Side-chain swaps in a nanobody designed against a core-binding domain protein

The target is a core-binding (CB) domain-containing protein from Pseudonocardia.

Target sequence: MNITGTTLGPFVAWLVTRERDEQTRRRHRMVVEHYLVWCRTERVPRHERRARYLAVPPGGITGDHAAEALERFDEFRRIQALTEVADR

Starting nanobody, numbered sequentially along its chain: EVQLQASGGGLVQAGGSLRLSCAASRSSFSDNIIGWYRQAPGKQRELVASITYYGLTFYPDSVKGRFAISRDNAENTVYLQMNSLKPEDTAVYYCNTISLFEPGFWGQGTQVTVSS

In silico complex, binder last:
Amino acid sequence: MNITGTTLGPFVAWLVTRERDEQTRRRHRMVVEHYLVWCRTERVPRHERRARYLAVPPGGITGDHAAEALERFDEFRRIQALTEVADR
Amino acid sequence: EVQLQASGGGLVQAGGSLRLSCAASRSSFSDNIIGWYRQAPGKQRELVASITYYGLTFYPDSVKGRFAISRDNAENTVYLQMNSLKPEDTAVYYCNTISLFEPGFWGQGTQVTVSS
């Protein structure tokens, strides 16, 4: 699994192991993609990003869908961070 | 690590058009969000277009309707079509992936200069 240079690839692969419903996985991916672009356009400090995104989810994304997707992404990020430290 | 090379810049008169190319040298970027950025002297680098894996695009208001991003996954290339160019669009243009972390490497970029 290539974990360098492609954040979404590893997340999508990991999500298959946690979420069996394909439609739900696609929705999570779409929210996370939107979130990552939003982070680059809104110039929000790193520690404020999740809270600000969830307070006013853009693009017609429901608060529940945004929260679910980012929770999955945060879970993945914790695992990815542990892997990166171990690879040092 | 995906390294991307931007090309296609040049000098063009206001109202003109340019098409930039972004190519990945050694790997597919089919799973990556690809973004075009620009940086004018003394200014922060800003995102001007992005395209997701499924082809969903994003543009800030300053370029919406004038810029169009597209991707050719078979050729590992992303394009930025820039129309109705204004002097304010003068900048060095870069392409890169969009991920949780800011990119550590940006490459040379390609200069776009729009004269009045």
């Amino acid at each position: 699994m290539n974990i360098t240079g492609t954040t979404l690839g590893p997340f999508v692969a990991w999500l298959v192991t946690r979420e069996r419903d394909e439609q739900t996985r696609r929705r999570h991916r779409m929210v996370v993609e939107h979130y990552l672009v939003w982070c680059r356009t809104e110039r929000v400090p790193r520690h404020e990003r999740r809270a600000r995104y969830l307070a006013v989810p853009p693009g017609g994304i429901t608060g529940d869908h945004a929260a679910e997707a980012l929770e999955r992404f945060d879970e993945f990020r914790r695992i990815q961070a542990l892997t990166e430290v171990a690879d040092r | 690590e995906v390294q991307l090379q931007a090309s296609g810049g040049g000098l063009v008169q206001a109202g003109g058009s340019l098409r930039l190319s972004c190519a990945a040298s050694r790997s597919s970027f089919s799973d990556n969000i690809i973004g075009w950025y620009r940086q004018a002297p003394g200014k922060q680098r800003e995102l001007v277009a992005s395209i997701t894996y499924y082809g969903l695009t994003f543009y800030p208001d300053s370029v919406k309707g004038r810029f169009a991003i597209s991707r050719d996954n078979a050729e590992n290339t992303v394009y930025l079509q820039m129309n109705s160019l204004k002097p304010e669009d003068t900048a060095v243009y870069y392409c890169n992936t969009i991920s949780l972390f800011e990119p550590g490497f940006w490459g040379q970029g390609t200069q776009v200069t729009v004269s009045s």

All structures and changes in binding described here are a computer model's predictions, not measurements.

What does Phe58Asn, in the binder's CDR2, do to the starting design?

Prediction: The modelled interaction is essentially unchanged, and the starting design remains the incumbent, the best design so far. Phe58 rests against target Val37 and Thr41, while the smaller, polar Asn reaches only Val37. The aromatic ring seems to add little in this pose.

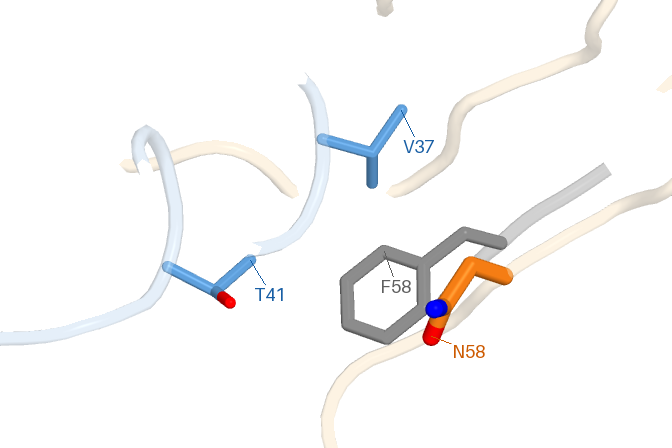
Phe58Asn beside target Val37 and Thr41, with the old side chain gray, the new one orange and target residues blue. Dashes in these pictures mark polar contacts in a single prediction; only those that persist from model to model count as bonds in the text.

How does the binder respond to Ile33Ala in CDR1?

Prediction: This mutant is expected to be a weaker binder and is set aside. Binder Ile33 lies against target Leu8, Glu33, Leu36 and Val37, a mostly hydrophobic patch. With Ala, the model cannot place the binder reliably, plausibly because a methyl group covers too little of that patch.

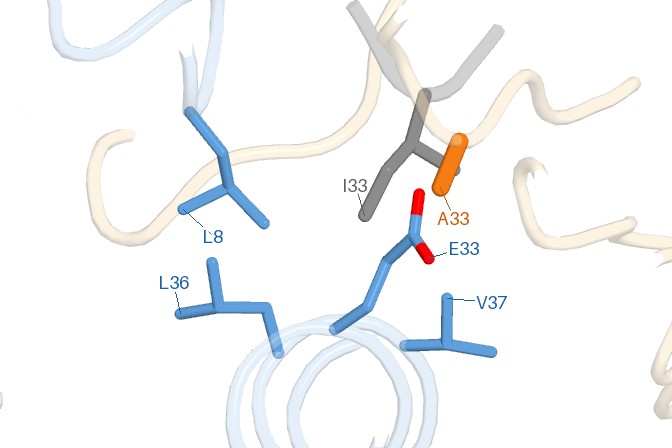
Binder Ile33Ala with target Leu8, Glu33, Leu36 and Val37.

What happens when those swaps join two in CDR3, as Ile33Ala/Phe58Asn/Ser99Asp/Gly104Ser?

Prediction: The modelled interface improves, and this mutant becomes the incumbent. The binder shifts on the target. Ala33 only grazes target Thr4, Glu33 and Val37, while Asn58 now hydrogen-bonds to target His34 and lies against Trp38 and Thr41. Position 99 moves from target Thr7 to Asn2, keeping a backbone hydrogen bond with Arg40. Position 104 makes no lasting contact before or after.

Elsewhere, binder Asp31 gains a backbone hydrogen bond with target Thr4, and binder Asn32 gains hydrogen bonds to Asn2 and Thr4. Binder Tyr53 and Ile98 lose their packing against target Arg29 and Leu36 respectively, and binder Leu100 loses its backbone bond with Arg40. No single swap can take the credit, but the result shows that a swap computed to be unfavorable alone can belong to a favorable combination when the pose changes.

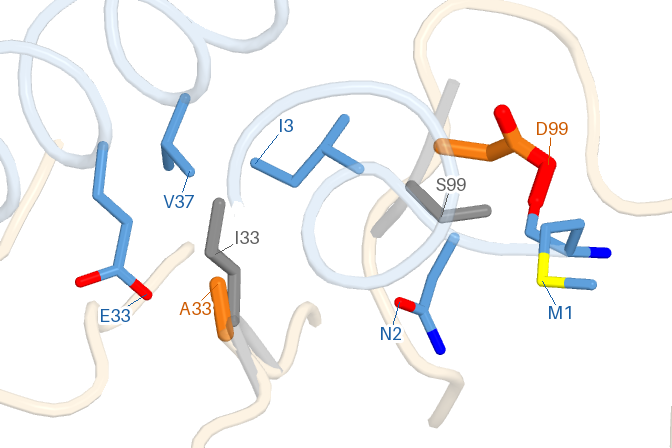
Ser99Asp and Ile33Ala, with the old binder laid onto the new pose, near target Met1, Asn2, Ile3, Glu33 and Val37.

With those four swaps in place, what is the effect of Tyr53Phe in CDR2?

Prediction: The swap is predicted to improve binding and is carried forward. Both residues make a backbone hydrogen bond with target Glu33, so the contacts do not explain the gain. The Tyr hydroxyl appears dispensable.

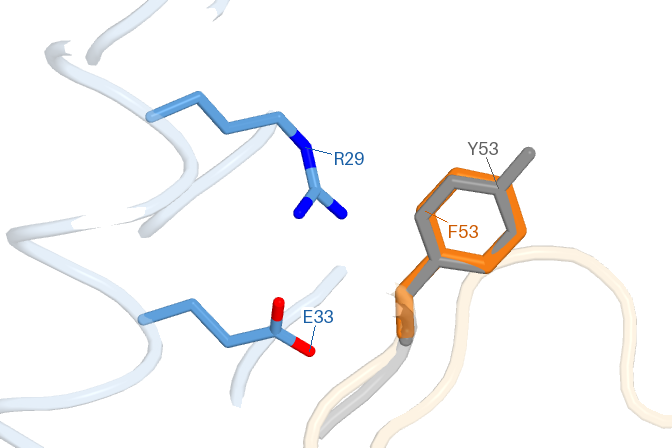
Tyr53Phe alongside target Arg29 and Glu33.

What follows from Asp99Asn, which turns an acid in CDR3 into an amide?

Prediction: The modelled interaction gets much weaker, so Asp stays. Binder Asp99 sits against target Met1 and Asn2 and shares a backbone hydrogen bond with Arg40, whereas the Asn mutant has no dependable pose. Since the two side chains are similar in size, charge is a likely cause. A carboxylate may suit the positive charges of the target's amino terminus and Arg40, although the contacts include no salt bridge there.

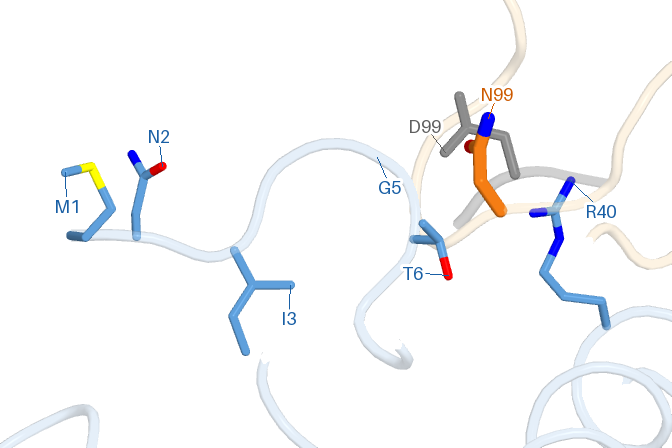
Asp99Asn among target Met1, Asn2, Ile3, Gly5, Thr6 and Arg40.

How does Thr97Ser, also in CDR3, fare?

Prediction: It is computed to be strongly unfavorable and is dropped. Binder Thr97 touches target Asn2, and with Ser the binder's placement becomes uncertain. Ser keeps the hydroxyl but lacks the methyl group, which suggests that the branched shape of Thr supports either the packing or the conformation of the loop.

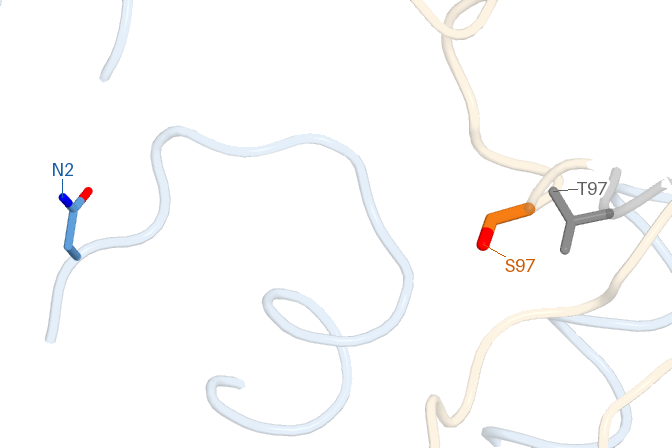
Thr97Ser next to target Asn2.

Does Leu100Ile, an exchange of isomers in CDR3, make a difference?

Prediction: The modelled interface deteriorates, and Leu is retained. Binder Leu100 packs against target Ile3, but Ile only brushes Ile3, Thr6, Thr7 and Arg40. The hydrogen bond from binder Asn32 to target Thr4 also disappears. Both side chains are hydrophobic, so shape probably decides the matter: Ile branches closer to the backbone and may fit less snugly.

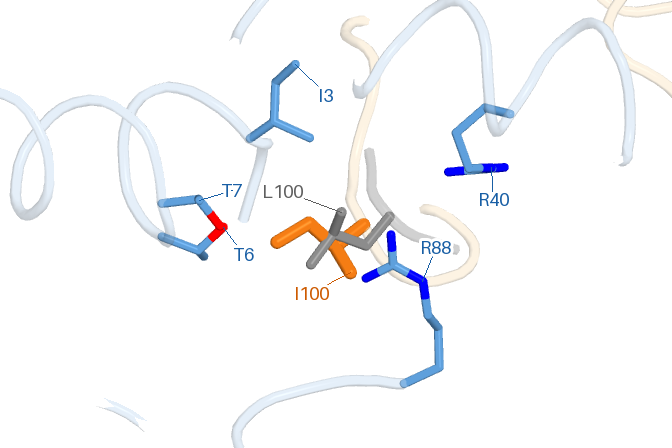
Leu100Ile with target Ile3, Thr6, Thr7, Arg40 and Arg88.

What comes of placing an aromatic ring in CDR2 through Thr52Tyr?

Prediction: The mutant is expected to be a far weaker binder, and the incumbent stands. Binder Thr52 nestles against Glu33, His34 and Val37 on a target helix. No convincing complex emerges with Tyr, whose ring may be too large for a position so close to the helix.

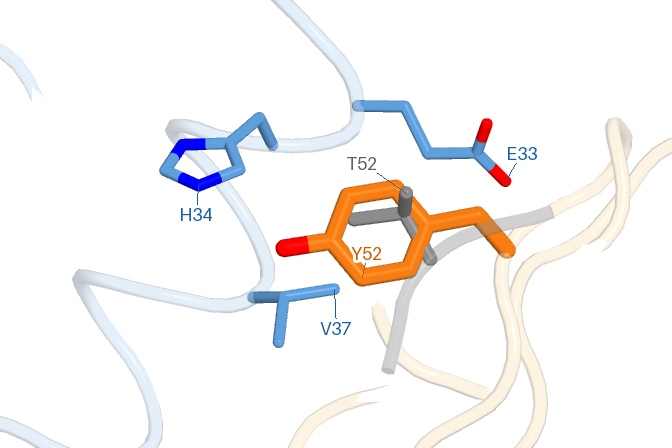
Thr52Tyr beside target Glu33, His34 and Val37.

What if Asp99Gly removes that CDR3 side chain altogether?

Prediction: This is predicted to impair binding severely and is not kept. Gly preserves the backbone hydrogen bond with target Arg40 but gives up the contacts with Met1 and Asn2. Binder Asn32 also loses its bond to target Thr4, and binder Leu100 its contact with target Ile3. The Asp side chain thus seems to help hold both CDR1 and CDR3 against the start of the target chain.

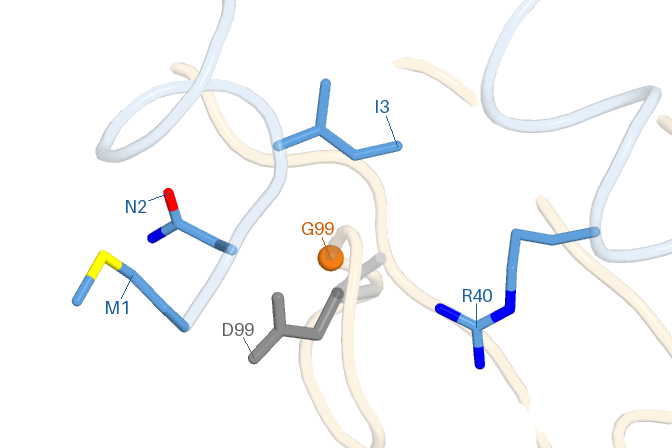
Asp99Gly near target Met1, Asn2, Ile3 and Arg40.

How does a longer amide, Asp99Gln, compare with the incumbent?

Prediction: The modelled interface deteriorates sharply, and the swap is discarded. Where Asp meets target Met1, Asn2 and Arg40, Gln yields no pose firm enough to read contacts from. Its extra length may matter, but like Asn and Gly it also lacks the negative charge.

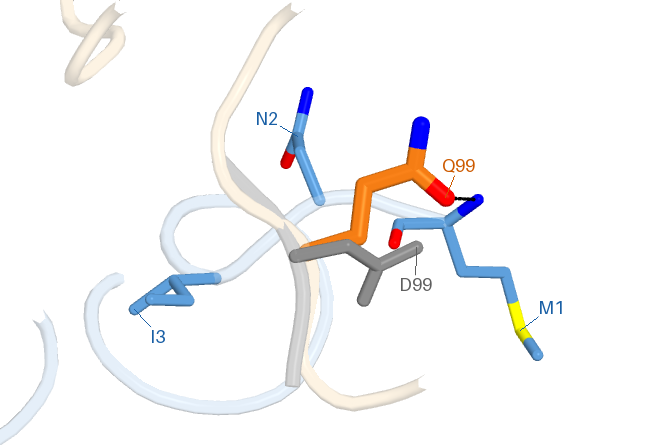
Asp99Gln with target Met1, Asn2 and Ile3.

What is the result of Asp99Ser, which restores the starting residue?

Prediction: The reversal is computed to be highly unfavorable, so Asp remains. Ser contacted target Thr7 and Arg40 in the starting pose, yet among the incumbent's other swaps it leaves the binder without a well-defined position. This isolates Asp99 as something the incumbent depends on, and again fits a role for its charge in the shifted pose.

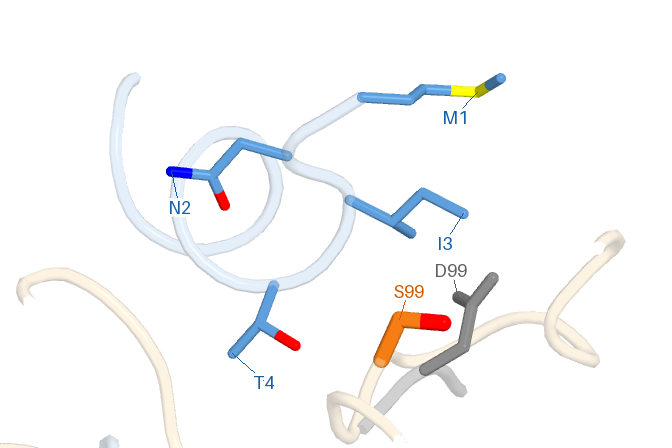
Asp99Ser alongside target Met1, Asn2, Ile3 and Thr4.

What does trimming a methyl group from CDR2 with Thr52Ser do?

Prediction: The modelled interaction becomes far weaker, and Thr is kept. Its fit against target Glu33, His34 and Val37 gives way to an unreliable pose. With both larger Tyr and smaller Ser disfavored, the position appears to need the size and branching of Thr, and a hydroxyl alone is not enough.

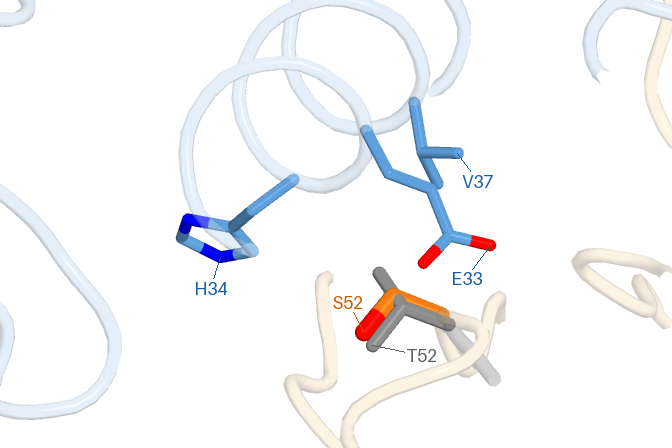
Thr52Ser, with the mutant laid onto the earlier design's pose, beside target Glu33, His34 and Val37.

How does Asn58Tyr/Ile98Val/Asp99Gly/Leu100Ile, spanning CDR2 and CDR3, perform?

Prediction: A much weaker binder is expected, and none of the swaps is adopted. In the incumbent, Asn58 hydrogen-bonds to target His34, while Ile98 pairs backbone to backbone with target Ile3 and leans on Val37. Binder Asp99 and Leu100 cover target Met1 to Ile3. The mutant cannot be positioned with confidence. Asp99Gly and Leu100Ile were each unfavorable alone and could account for this, so the effects of Asn58Tyr and Ile98Val remain unknown.

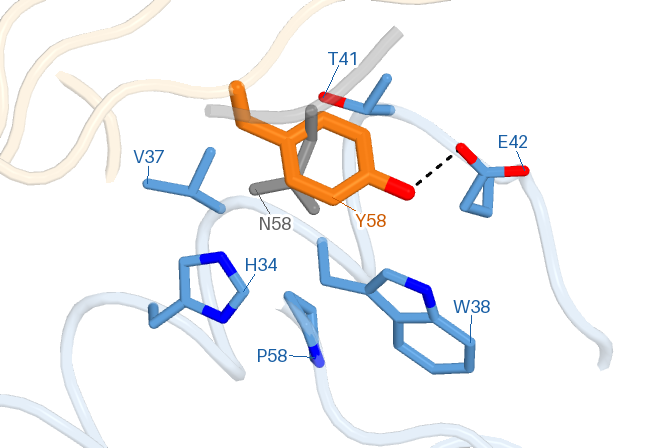
Asn58Tyr among target His34, Val37, Trp38, Thr41, Glu42 and Pro58.

What about Asn32Leu/Ala33Lys/Leu56His/Ile98Asp, which alters all three CDRs?

Prediction: The combination is predicted to impair binding greatly and is set aside. It produces no trustworthy pose, and several causes are possible. Leu32 cannot make the side-chain hydrogen bonds that Asn offers target Asn2 and Thr4. Lys33 is long and charged where Ala only skimmed the target. His56 replaces a Leu that lay against target Met30 and His34, and Asp98 would bring a charge next to hydrophobic target Val37. Their individual effects cannot be separated.

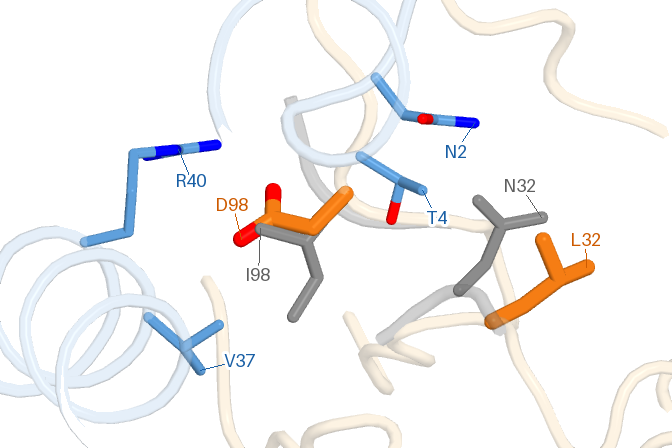
Ile98Asp and Asn32Leu, with the mutant laid onto the earlier design's pose, near target Asn2, Thr4, Val37 and Arg40.

What happens when Tyr59Phe removes a hydroxyl from CDR2?

Prediction: Computed binding stays about level, and the incumbent keeps Tyr. Either ring makes only glancing contact with target Thr41 and Glu42, so the hydroxyl seems to contribute little.

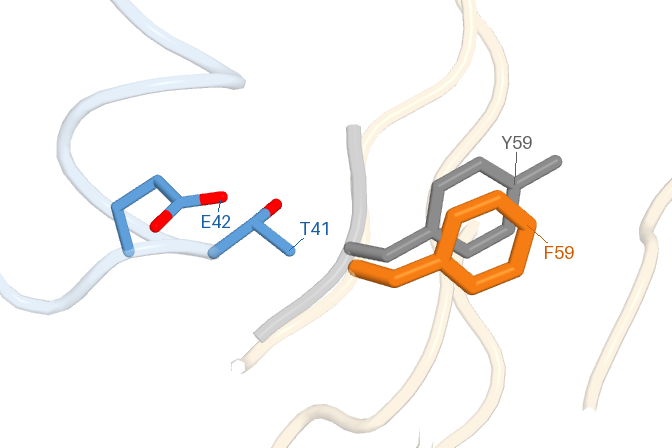
Tyr59Phe next to target Thr41 and Glu42.

How does an aliphatic side chain fare at the same site, in Tyr59Leu?

Prediction: The modelled interaction weakens greatly, so Tyr stays. The Leu mutant settles into no clear pose, which the faint contacts of Tyr with target Thr41 and Glu42 do not explain. Because Phe is tolerated, an aromatic ring here may support the binder's own structure around CDR2.

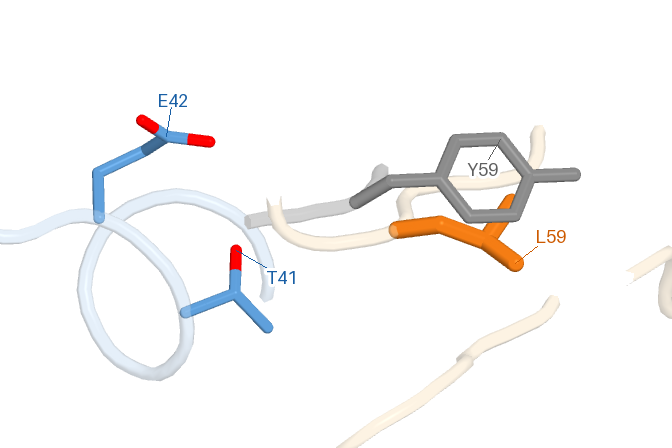
Tyr59Leu next to target Thr41 and Glu42.

What is the effect of adding a negative charge to CDR1 with Ser30Asp?

Prediction: The modelled interaction gets stronger, and this mutant becomes the incumbent. Neither Ser nor Asp is in steady contact with the target, so the contacts offer no explanation. Longer-range attraction to target arginines or an influence on loop shape is possible, but both are conjecture.

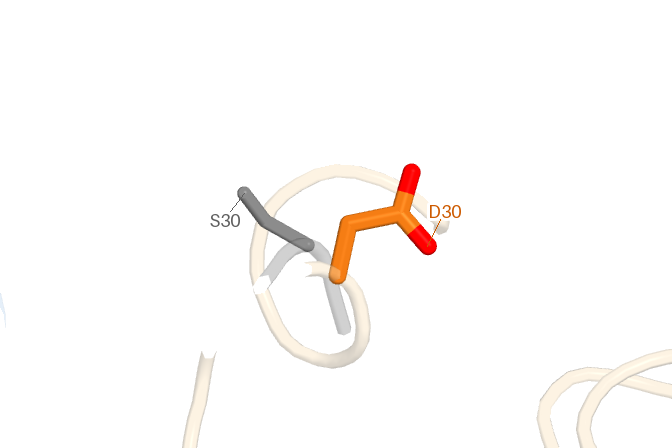
Ser30Asp, with no target residue close enough to be drawn.

The best design overall is Ser30Asp/Ile33Ala/Tyr53Phe/Phe58Asn/Ser99Asp/Gly104Ser. It is expected to be a much stronger binder than the starting nanobody, although confidence in its modelled interface is only moderate.

Final sequence: EVQLQASGGGLVQAGGSLRLSCAASRSSFDDNAIGWYRQAPGKQRELVASITFYGLTNYPDSVKGRFAISRDNAENTVYLQMNSLKPEDTAVYYCNTIDLFEPSFWGQGTQVTVSS

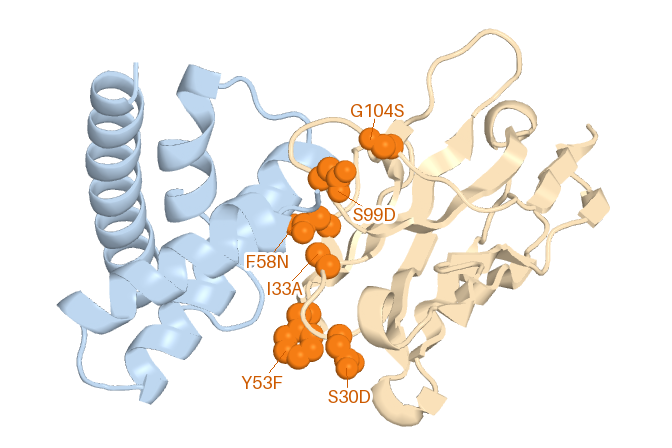
The whole final complex, with the target pale blue, the binder pale orange and the side chains that differ from the start as orange spheres.

The predictions favor a binder that holds both the start of the target chain, Met1 to Thr4, and the helical face from Arg29 to Glu42. At the first site they favor Asp at binder position 99, probably for its charge and short reach, flanked by branched Thr97 against target Asn2 and hydrophobic Leu100 against target Ile3. Binder Asn32 supplies hydrogen bonds there, and binder Ile98 links the two sites, though neither was varied alone.

Along the helix, they favor compact, branched Thr at binder position 52. Binder Asn58 offers a polar partner to target His34, while binder Leu47, Tyr54 and Leu56 add packing. In the final model, framework Glu46 and Lys64 of the binder form salt bridges with target Arg43 and Glu42 respectively. The predictions also prefer Phe53, Asp30 and an aromatic ring at position 59 of the binder, for reasons the contacts leave open.

The swaps to avoid in this pose, by these predictions, are neutral replacements for Asp99, a bulkier or smaller residue for Thr52, and loss of the ring at position 59. Even swaps as conservative as Thr97Ser and Leu100Ile are computed to be unfavorable, so similar chemistry is no guarantee of a similar fit.